The site on primosomal replication protein N poses a mixed chemical problem. It is built largely from strands, where valines, leucines and alanines lie among glutamates, and it also takes in loops and the C-terminal tail. A binder has to cover greasy surface without stripping water from charged groups and leaving them with no partner.

The target's sequence is: MNKVHLTAQVVECKPLRYTPAGIPVLELALAHESELIEGGRPRRVEMLVNAVVVGDLAGRLEREALGRSIRIEGFLAPTRKGSSRLRLHIQQAAIAREGDEGGPAGQPQV

The starting binder is a nanobody with this sequence: EVQLLESGGGEVQPGGSLRLSCAASGFRLSLAIMSWYRQAPGKQREWVSTIRYFDKIEYAESVKGRFTISRDNAKNTLYLQMSSLRAEDTAVYYCATARARIYVPPGEIEMDYWGQGTLVTVKP

This is the structural model for those sequences.
Amino acid sequence: MNKVHLTAQVVECKPLRYTPAGIPVLELALAHESELIEGGRPRRVEMLVNAVVVGDLAGRLEREALGRSIRIEGFLAPTRKGSSRLRLHIQQAAIAREGDEGGPAGQPQV
Amino acid sequence: EVQLLESGGGEVQPGGSLRLSCAASGFRLSLAIMSWYRQAPGKQREWVSTIRYFDKIEYAESVKGRFTISRDNAKNTLYLQMSSLRAEDTAVYYCATARARIYVPPGEIEMDYWGQGTLVTVKP
């Protein structure tokens, strides 16, 4: 099993690019903040995540996701064969509606 | 509320050094694009340096090799270490941050919040 669920804000999009086969690819920077329980204690998590999305979802996210919170399902893979550096490959994403994440009043305007 | 407060400006002789600081509040600067700009009297504001997501660092050609941008995430503070200062480096230096952006070259980023500035004077 290699499955990741993450909610994060899209803080940067690179321009949409295409594989030689014409498949769209979008590279994203995601910002995540949460408080989690680890070892029975609260832990604050603040991180940036390199992400990529391939296919029709890439076009939709490029148009709609910048500055928004998205709920992600995907998997982790190395940035290149043999690397310990990871990238989140987005398979599914939903742009958070105003009620889902506390809305615009509970999030920074971007 | 986003606030940026620069400090560390002053007078120096040519060839001297200064370190500027920018204290940030209201956001985590580790999760933001941070830039230094400067404006000499009677001139347009000009881009100096940017630190982007994942610590990607960029410099204007006029300062490359002499200035170093850095940040201390624990103190939520941005720095500009300036060395080999010249008379043409005399300016008010501004710290700035930007909201989420489509990637653009660093001098083309529209900054959302600016500090008040700190004056650097390099004597002739």

All the structures and binding outcomes here are computational predictions, and none has been measured. Residues are numbered sequentially along each chain, without an antibody numbering scheme. Each mutant is made from the best design so far, the incumbent, and judged against it. At the outset, the nanobody cannot be placed on the target with confidence.

## Mutant 1: position 99 in CDR3

Changing arginine 99 to serine ranks worse than the starting design, so Arg99 stays. A long, positively charged side chain becomes a short, neutral one, but neither design docks reliably enough to show which contact, if any, is lost.

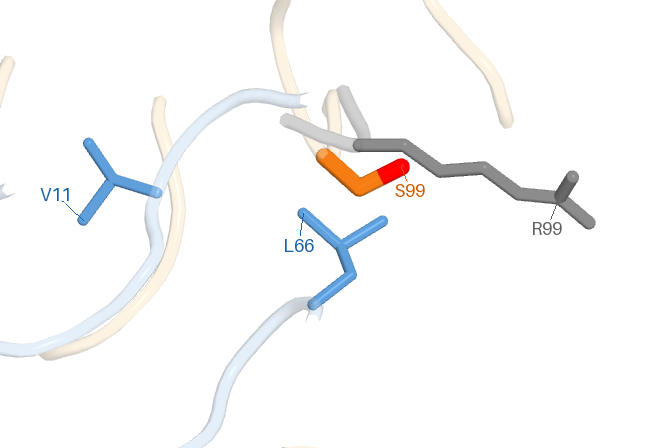
Arginine 99 (gray) to serine (orange), with target Val11 and Leu66 in blue and the old binder superimposed on the new pose. Throughout, dashed lines are the polar contacts of just the one model drawn; the text goes by what most predictions agree on, which may be fewer bonds.

## Mutant 2: position 28 in CDR1

Arginine 28 to lysine leaves the ranking about where it was and is not carried forward. Both side chains are long and positive, which may be why the swap is tolerated, although both poses are too uncertain to check.

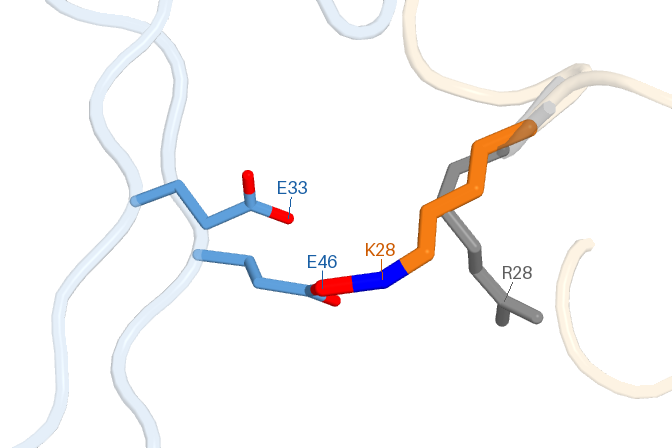
Arginine 28 to lysine, shown with target Glu33 and Glu46.

## Mutant 3: position 101 in CDR3

Arginine 101 to tyrosine is disfavored by the calculation. A flexible cation gives way to a neutral aromatic ring, and with no dependable pose on either side, contacts cannot explain the result. The starting design remains the incumbent.

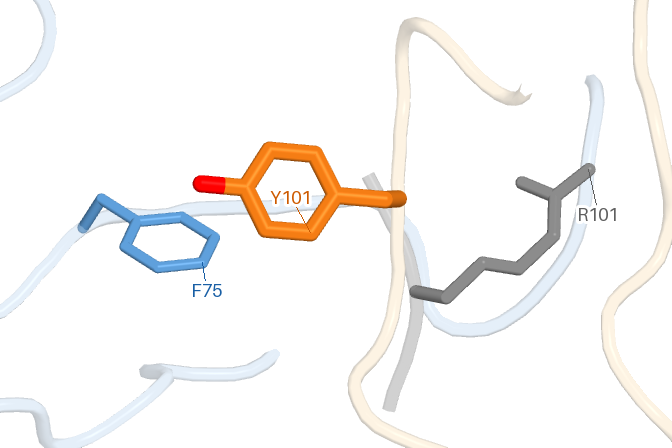
Arginine 101 to tyrosine, with target Phe75 and the old binder overlaid on the new pose.

## Mutant 4: position 54 in CDR2

Phenylalanine 54 to methionine ranks worse and is dropped. Methionine is still hydrophobic but lacks the flat, rigid ring, so shape may matter here. That is an inference from chemistry alone, since the binder's placement is still unsettled.

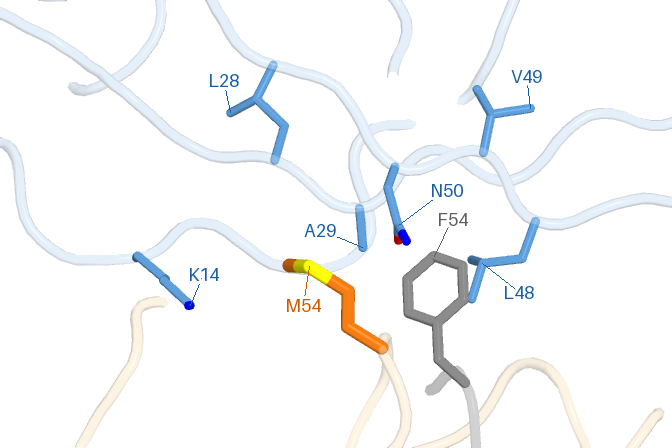
Phenylalanine 54 to methionine, among target residues including Ala29, Leu48, Val49 and Asn50.

## Mutant 5: position 56 in CDR2

Lysine 56 to glutamate ranks better and becomes the incumbent. The model now has a pose we can read, yet Glu56 makes no consistent contact with the target, so no direct interaction accounts for the gain. Reversing the charge might alter the loop's conformation or its longer-range electrostatics.

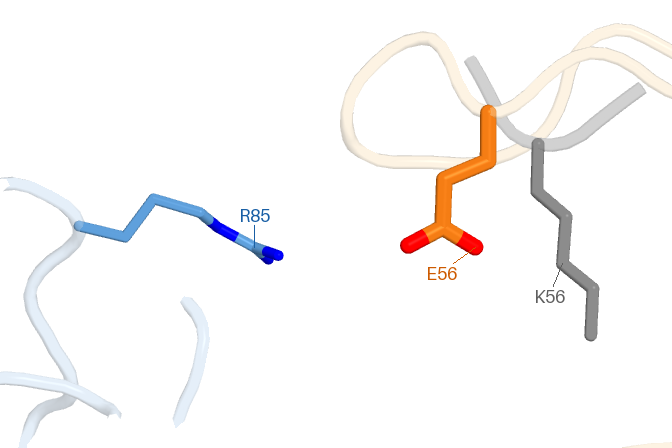
Lysine 56 to glutamate, shown with target Arg85.

## Mutant 6: position 101 in CDR3

Against the new incumbent, arginine 101 to leucine ranks far worse. Arg101 forms a backbone-to-backbone hydrogen bond with target Val11, whereas the mutant has no well-defined pose. Leucine offers the same backbone groups, so that bond alone does not explain the loss. Since tyrosine also ranks worse, arginine's charge or flexibility may help this stretch of CDR3 lie against the target strand. Arg101 is kept.

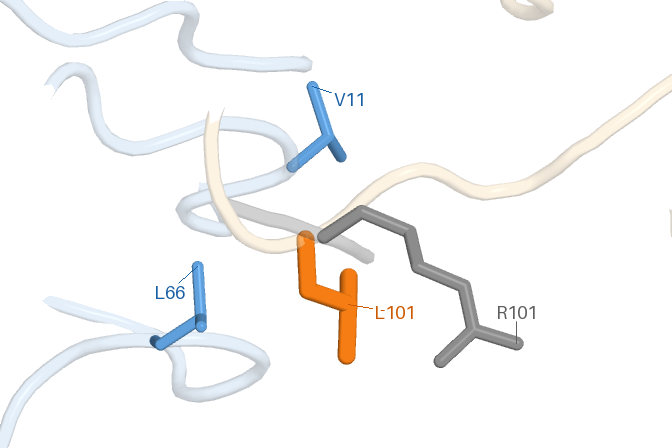
Arginine 101 to leucine, with target Val11 and Leu66.

## Mutant 7: position 54 in CDR2

Phenylalanine 54 to leucine is strongly disfavored by the calculation. In the incumbent, the ring rests on target Ala29, Leu48, Val49 and Asn50, a mostly nonpolar strand surface. With leucine, the binder's placement becomes uncertain. As with methionine, being greasy seems insufficient, and the broad ring, which stays, probably fits this patch more closely.

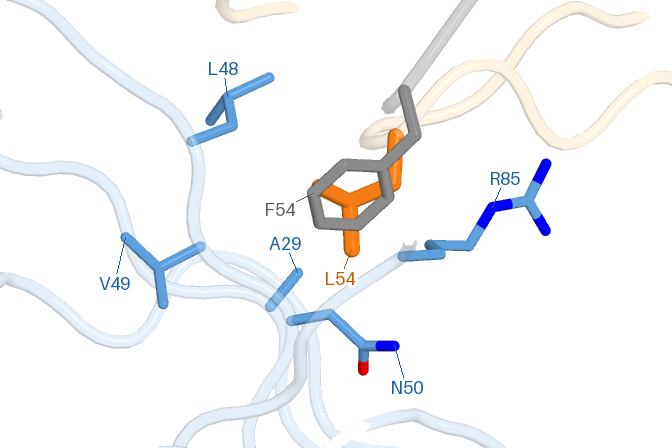
Phenylalanine 54 to leucine, with target Ala29, Leu48, Val49, Asn50 and Arg85.

## Mutant 8: position 30 in CDR1

Mutating serine 30 to arginine ranks worse. Ser30 only grazes target Glu46 and Leu48. One might expect arginine to pair with that glutamate, but the mutant does not dock convincingly, perhaps because there is too little room for so long a side chain. The serine remains.

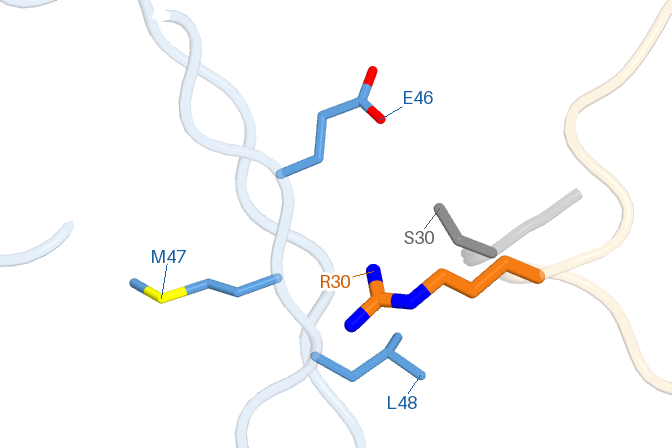
Serine 30 to arginine, with target Glu46, Met47 and Leu48.

## Mutant 9: position 99 in CDR3

Arginine 99 to isoleucine is disfavored, and the incumbent stands. Arg99 just brushes target Val110, while isoleucine packs against Gln107 and Pro108 in the target's tail. Elsewhere, binder Tyr53 gains a hydrogen bond to the backbone of target Val11, but binder Leu31, Tyr53 and Ala100 lose their packing on target Met47, Ala29 and Val11, respectively. Closer contact with the tail seems to come at the expense of packing on the strands.

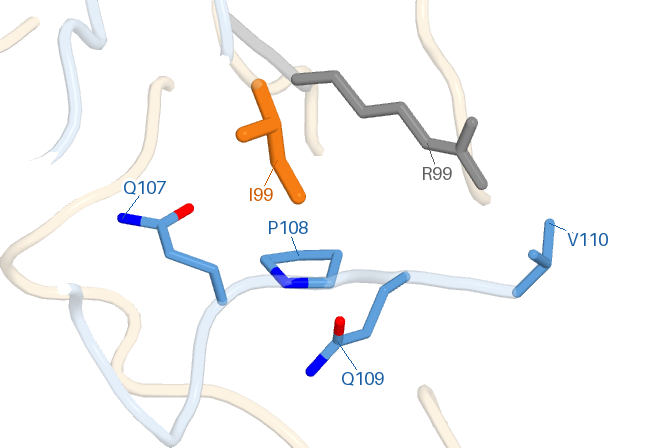
Arginine 99 to isoleucine, with the target's tail from Gln107 to Val110.

## Mutant 10: position 32 in CDR1

Alanine 32 to threonine makes no appreciable difference to the ranking. Ala32 has no persistent partner, whereas threonine lies against target Gln107 and Pro108. Binder Val2 also picks up target Pro108, and binder Arg28 and Leu31 reach target Gly106. These additions all involve the tail, which may be too mobile to reward them. Ala32 is retained.

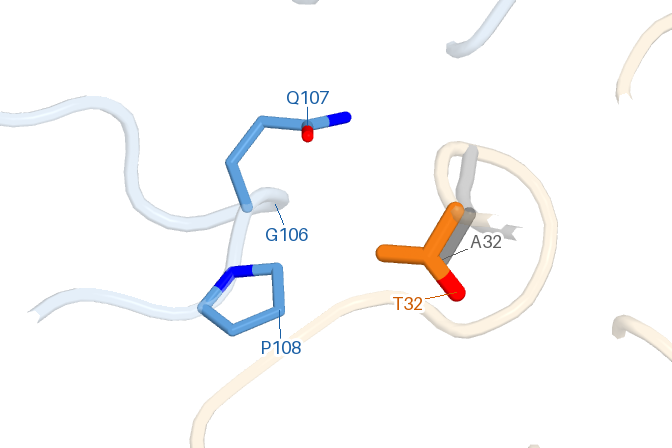
Alanine 32 to threonine, with target Gly106, Gln107 and Pro108.

## Mutant 11: position 31 in CDR1

Leucine 31 to isoleucine ranks worse and is set aside. Leu31 nestles against target Glu33, Met47 and Leu48, and its isomer leaves the pose in doubt. Size and hydrophobicity hardly change, so the likely cause is that branching next to the backbone spoils the fit.

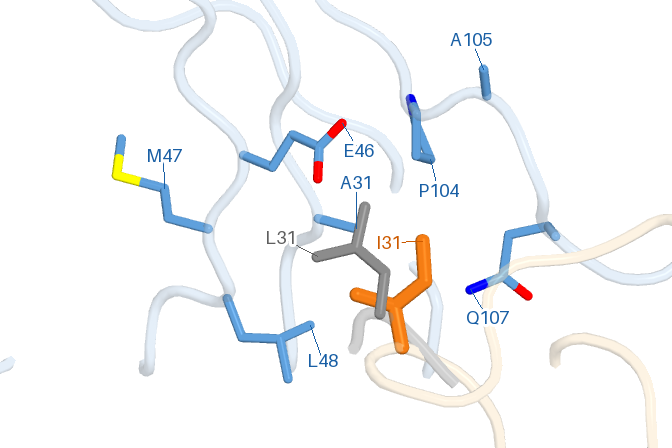
Leucine 31 to isoleucine, among target residues including Ala31, Glu46, Met47 and Leu48.

## Mutant 12: position 33 in CDR1

Isoleucine 33 to methionine is strongly favored by the calculation and joins Glu56 in the incumbent. Ile33 makes only glancing contact with target Glu12, and Met33 has no steady partner at all. The gains appear elsewhere: binder Ser30 now hydrogen-bonds to target Glu46, and binder Ile102 packs against target Pro15. The effect therefore looks indirect, with the unbranched methionine perhaps letting CDR1 and CDR3 settle more closely on the target.

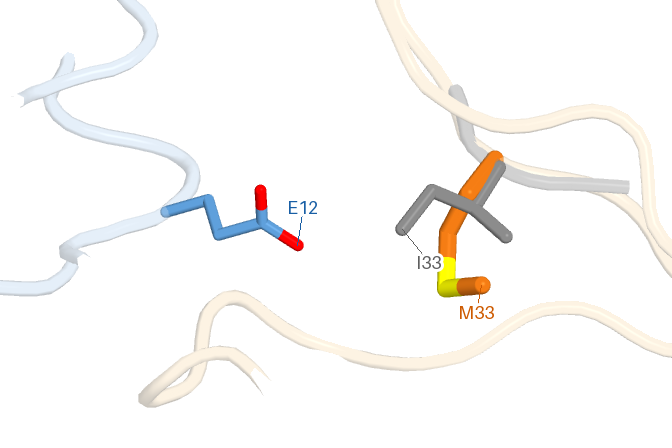
Isoleucine 33 to methionine, shown with target Glu12.

## Mutant 13: position 53 in CDR2

Tyrosine 53 to aspartate ranks far worse, so the tyrosine stays. Tyr53 spans target Val11, Glu12, Ala29 and Leu48, and without it no reliable pose emerges. Aspartate removes a broad packing surface and would put a negative charge near target Glu12, and both changes probably hurt.

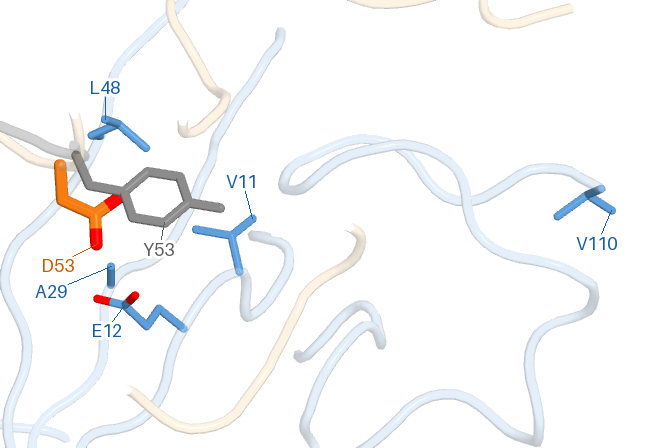
Tyrosine 53 to aspartate, with target Val11, Glu12, Ala29, Leu48 and Val110.

## Mutant 14: position 31 in CDR1

Leucine 31 to serine is heavily disfavored. In this incumbent, Leu31 sits against target Ala31, Glu46, Met47 and Leu48. Serine instead touches target Gly106 and makes a backbone hydrogen bond to target Gln107, while binder Tyr53 gains one to the backbone of target Val11. These bonds apparently cannot replace the lost packing. Together with the isoleucine result, this suggests that both the bulk and the shape of leucine matter, and Leu31 is kept.

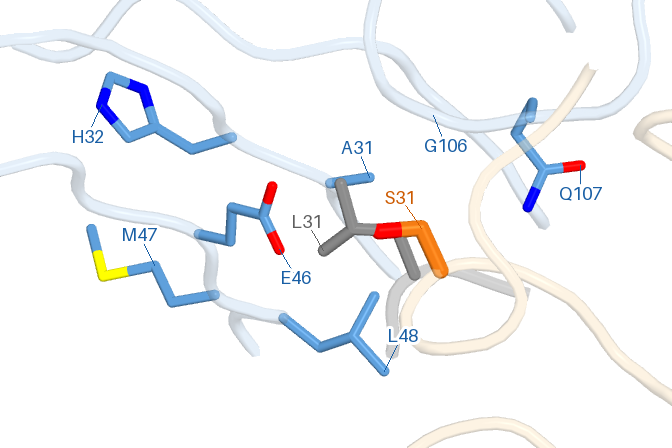
Leucine 31 to serine, among target residues including Ala31, Met47, Leu48, Gly106 and Gln107.

## Mutant 15: position 30 in CDR1

With serine 30 changed to tyrosine, the design ranks far worse. Tyrosine preserves the hydrogen bond to target Glu46 and adds packing against it, but binder Leu31 loses target Ala31, and binder Ile102 loses target Pro15. A large residue here plausibly pushes other parts of the interface out of place, which would also fit the arginine result. Ser30 stays.

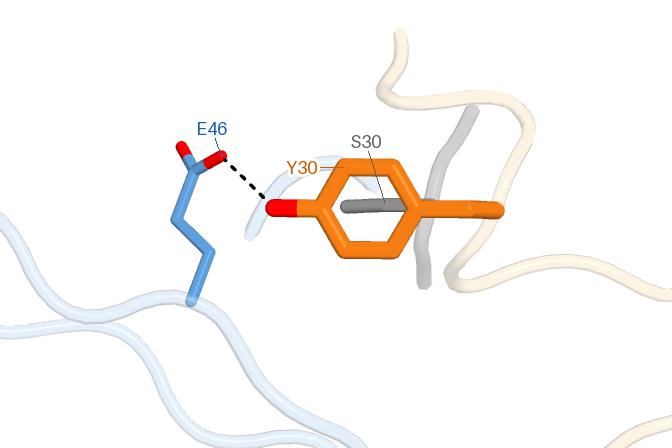
Serine 30 to tyrosine, shown with target Glu46.

## Mutant 16: position 103 in CDR3

Tyrosine 103 to arginine is favored by the calculation and enters the incumbent. Like tyrosine, arginine packs along target Glu12 and Lys14 and makes a backbone-to-backbone hydrogen bond with target Cys13. It also forms a salt bridge with target Glu12. That is the likely source of the gain: the aliphatic stem preserves the packing while the charged tip gives the carboxylate a partner.

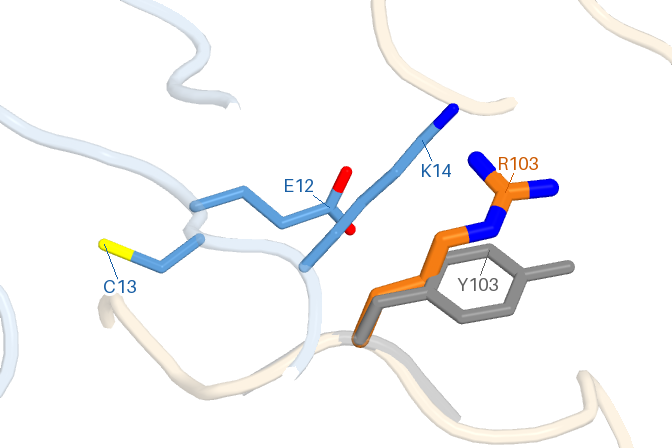
Tyrosine 103 to arginine, with target Glu12, Cys13 and Lys14.

## Mutant 17: position 54 in CDR2

Phenylalanine 54 to tyrosine ranks far worse and is not adopted. Tyrosine still covers target Leu48, Val49 and Asn50, and it adds hydrogen bonds to the backbone of target Val49 and Asn50, but contact with target Ala29 is lost. Accommodating the hydroxyl may draw the ring out of its nonpolar seat, and the new bonds may not repay the cost of shedding water. Methionine, leucine and tyrosine all point to a close fit around phenylalanine.

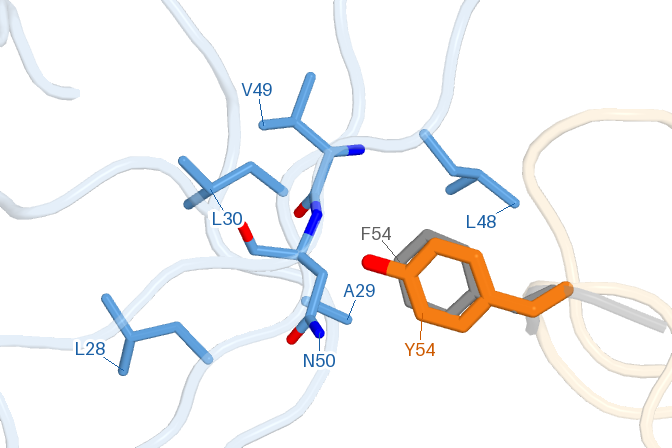
Phenylalanine 54 to tyrosine, among target residues including Ala29, Leu48, Val49 and Asn50.

## The best design and what the target wants

The best design is mutant 16, which carries lysine 56 to glutamate, isoleucine 33 to methionine and tyrosine 103 to arginine. It ranks far better than the start, and its interface is predicted with confidence.

Its sequence is: EVQLLESGGGEVQPGGSLRLSCAASGFRLSLAMMSWYRQAPGKQREWVSTIRYFDEIEYAESVKGRFTISRDNAKNTLYLQMSSLRAEDTAVYYCATARARIRVPPGEIEMDYWGQGTLVTVKP

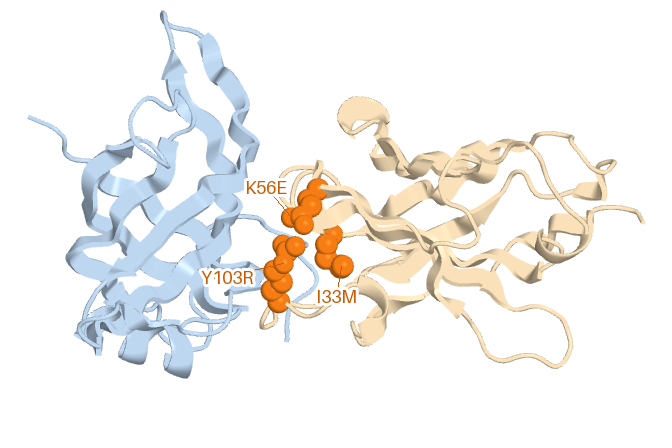
The whole final complex, with the target in pale blue, the binder in pale orange and the mutated side chains Met33, Glu56 and Arg103 as orange spheres.

The predictions favor a closely fitted hydrophobic center, in which binder Leu31, Tyr53 and Phe54 gather around target Leu48 and its neighbors. Of the residues tried, they prefer leucine at 31, a large aromatic at 53 and a ring without a hydroxyl at 54. Beside this center, CDR3 pairs with a target strand through the backbones of Arg101 and Arg103, which hydrogen-bond to the stretch from target Val11 to Cys13. Binder Ala100 and Ile102 add nonpolar packing around target Leu66.

The target's glutamates have polar partners in the model. Target Glu12 forms salt bridges with binder Arg52 and Arg103, while target Glu46 takes a salt bridge from binder Arg28 and a hydrogen bond from the small Ser30. Arginine is also preferred at binder positions 99 and 101, for reasons the contacts leave unclear. Binder Met33 and Glu56 are favored without steady target contacts, so supporting positions deserve attention too.

The calculations argue against bulk at binder position 30, aspartate at 53, and even conservative swaps at 31 and 54. They give little reason to chase extra contact with the target's tail, or to accept a new hydrogen bond at the cost of packing on the strands.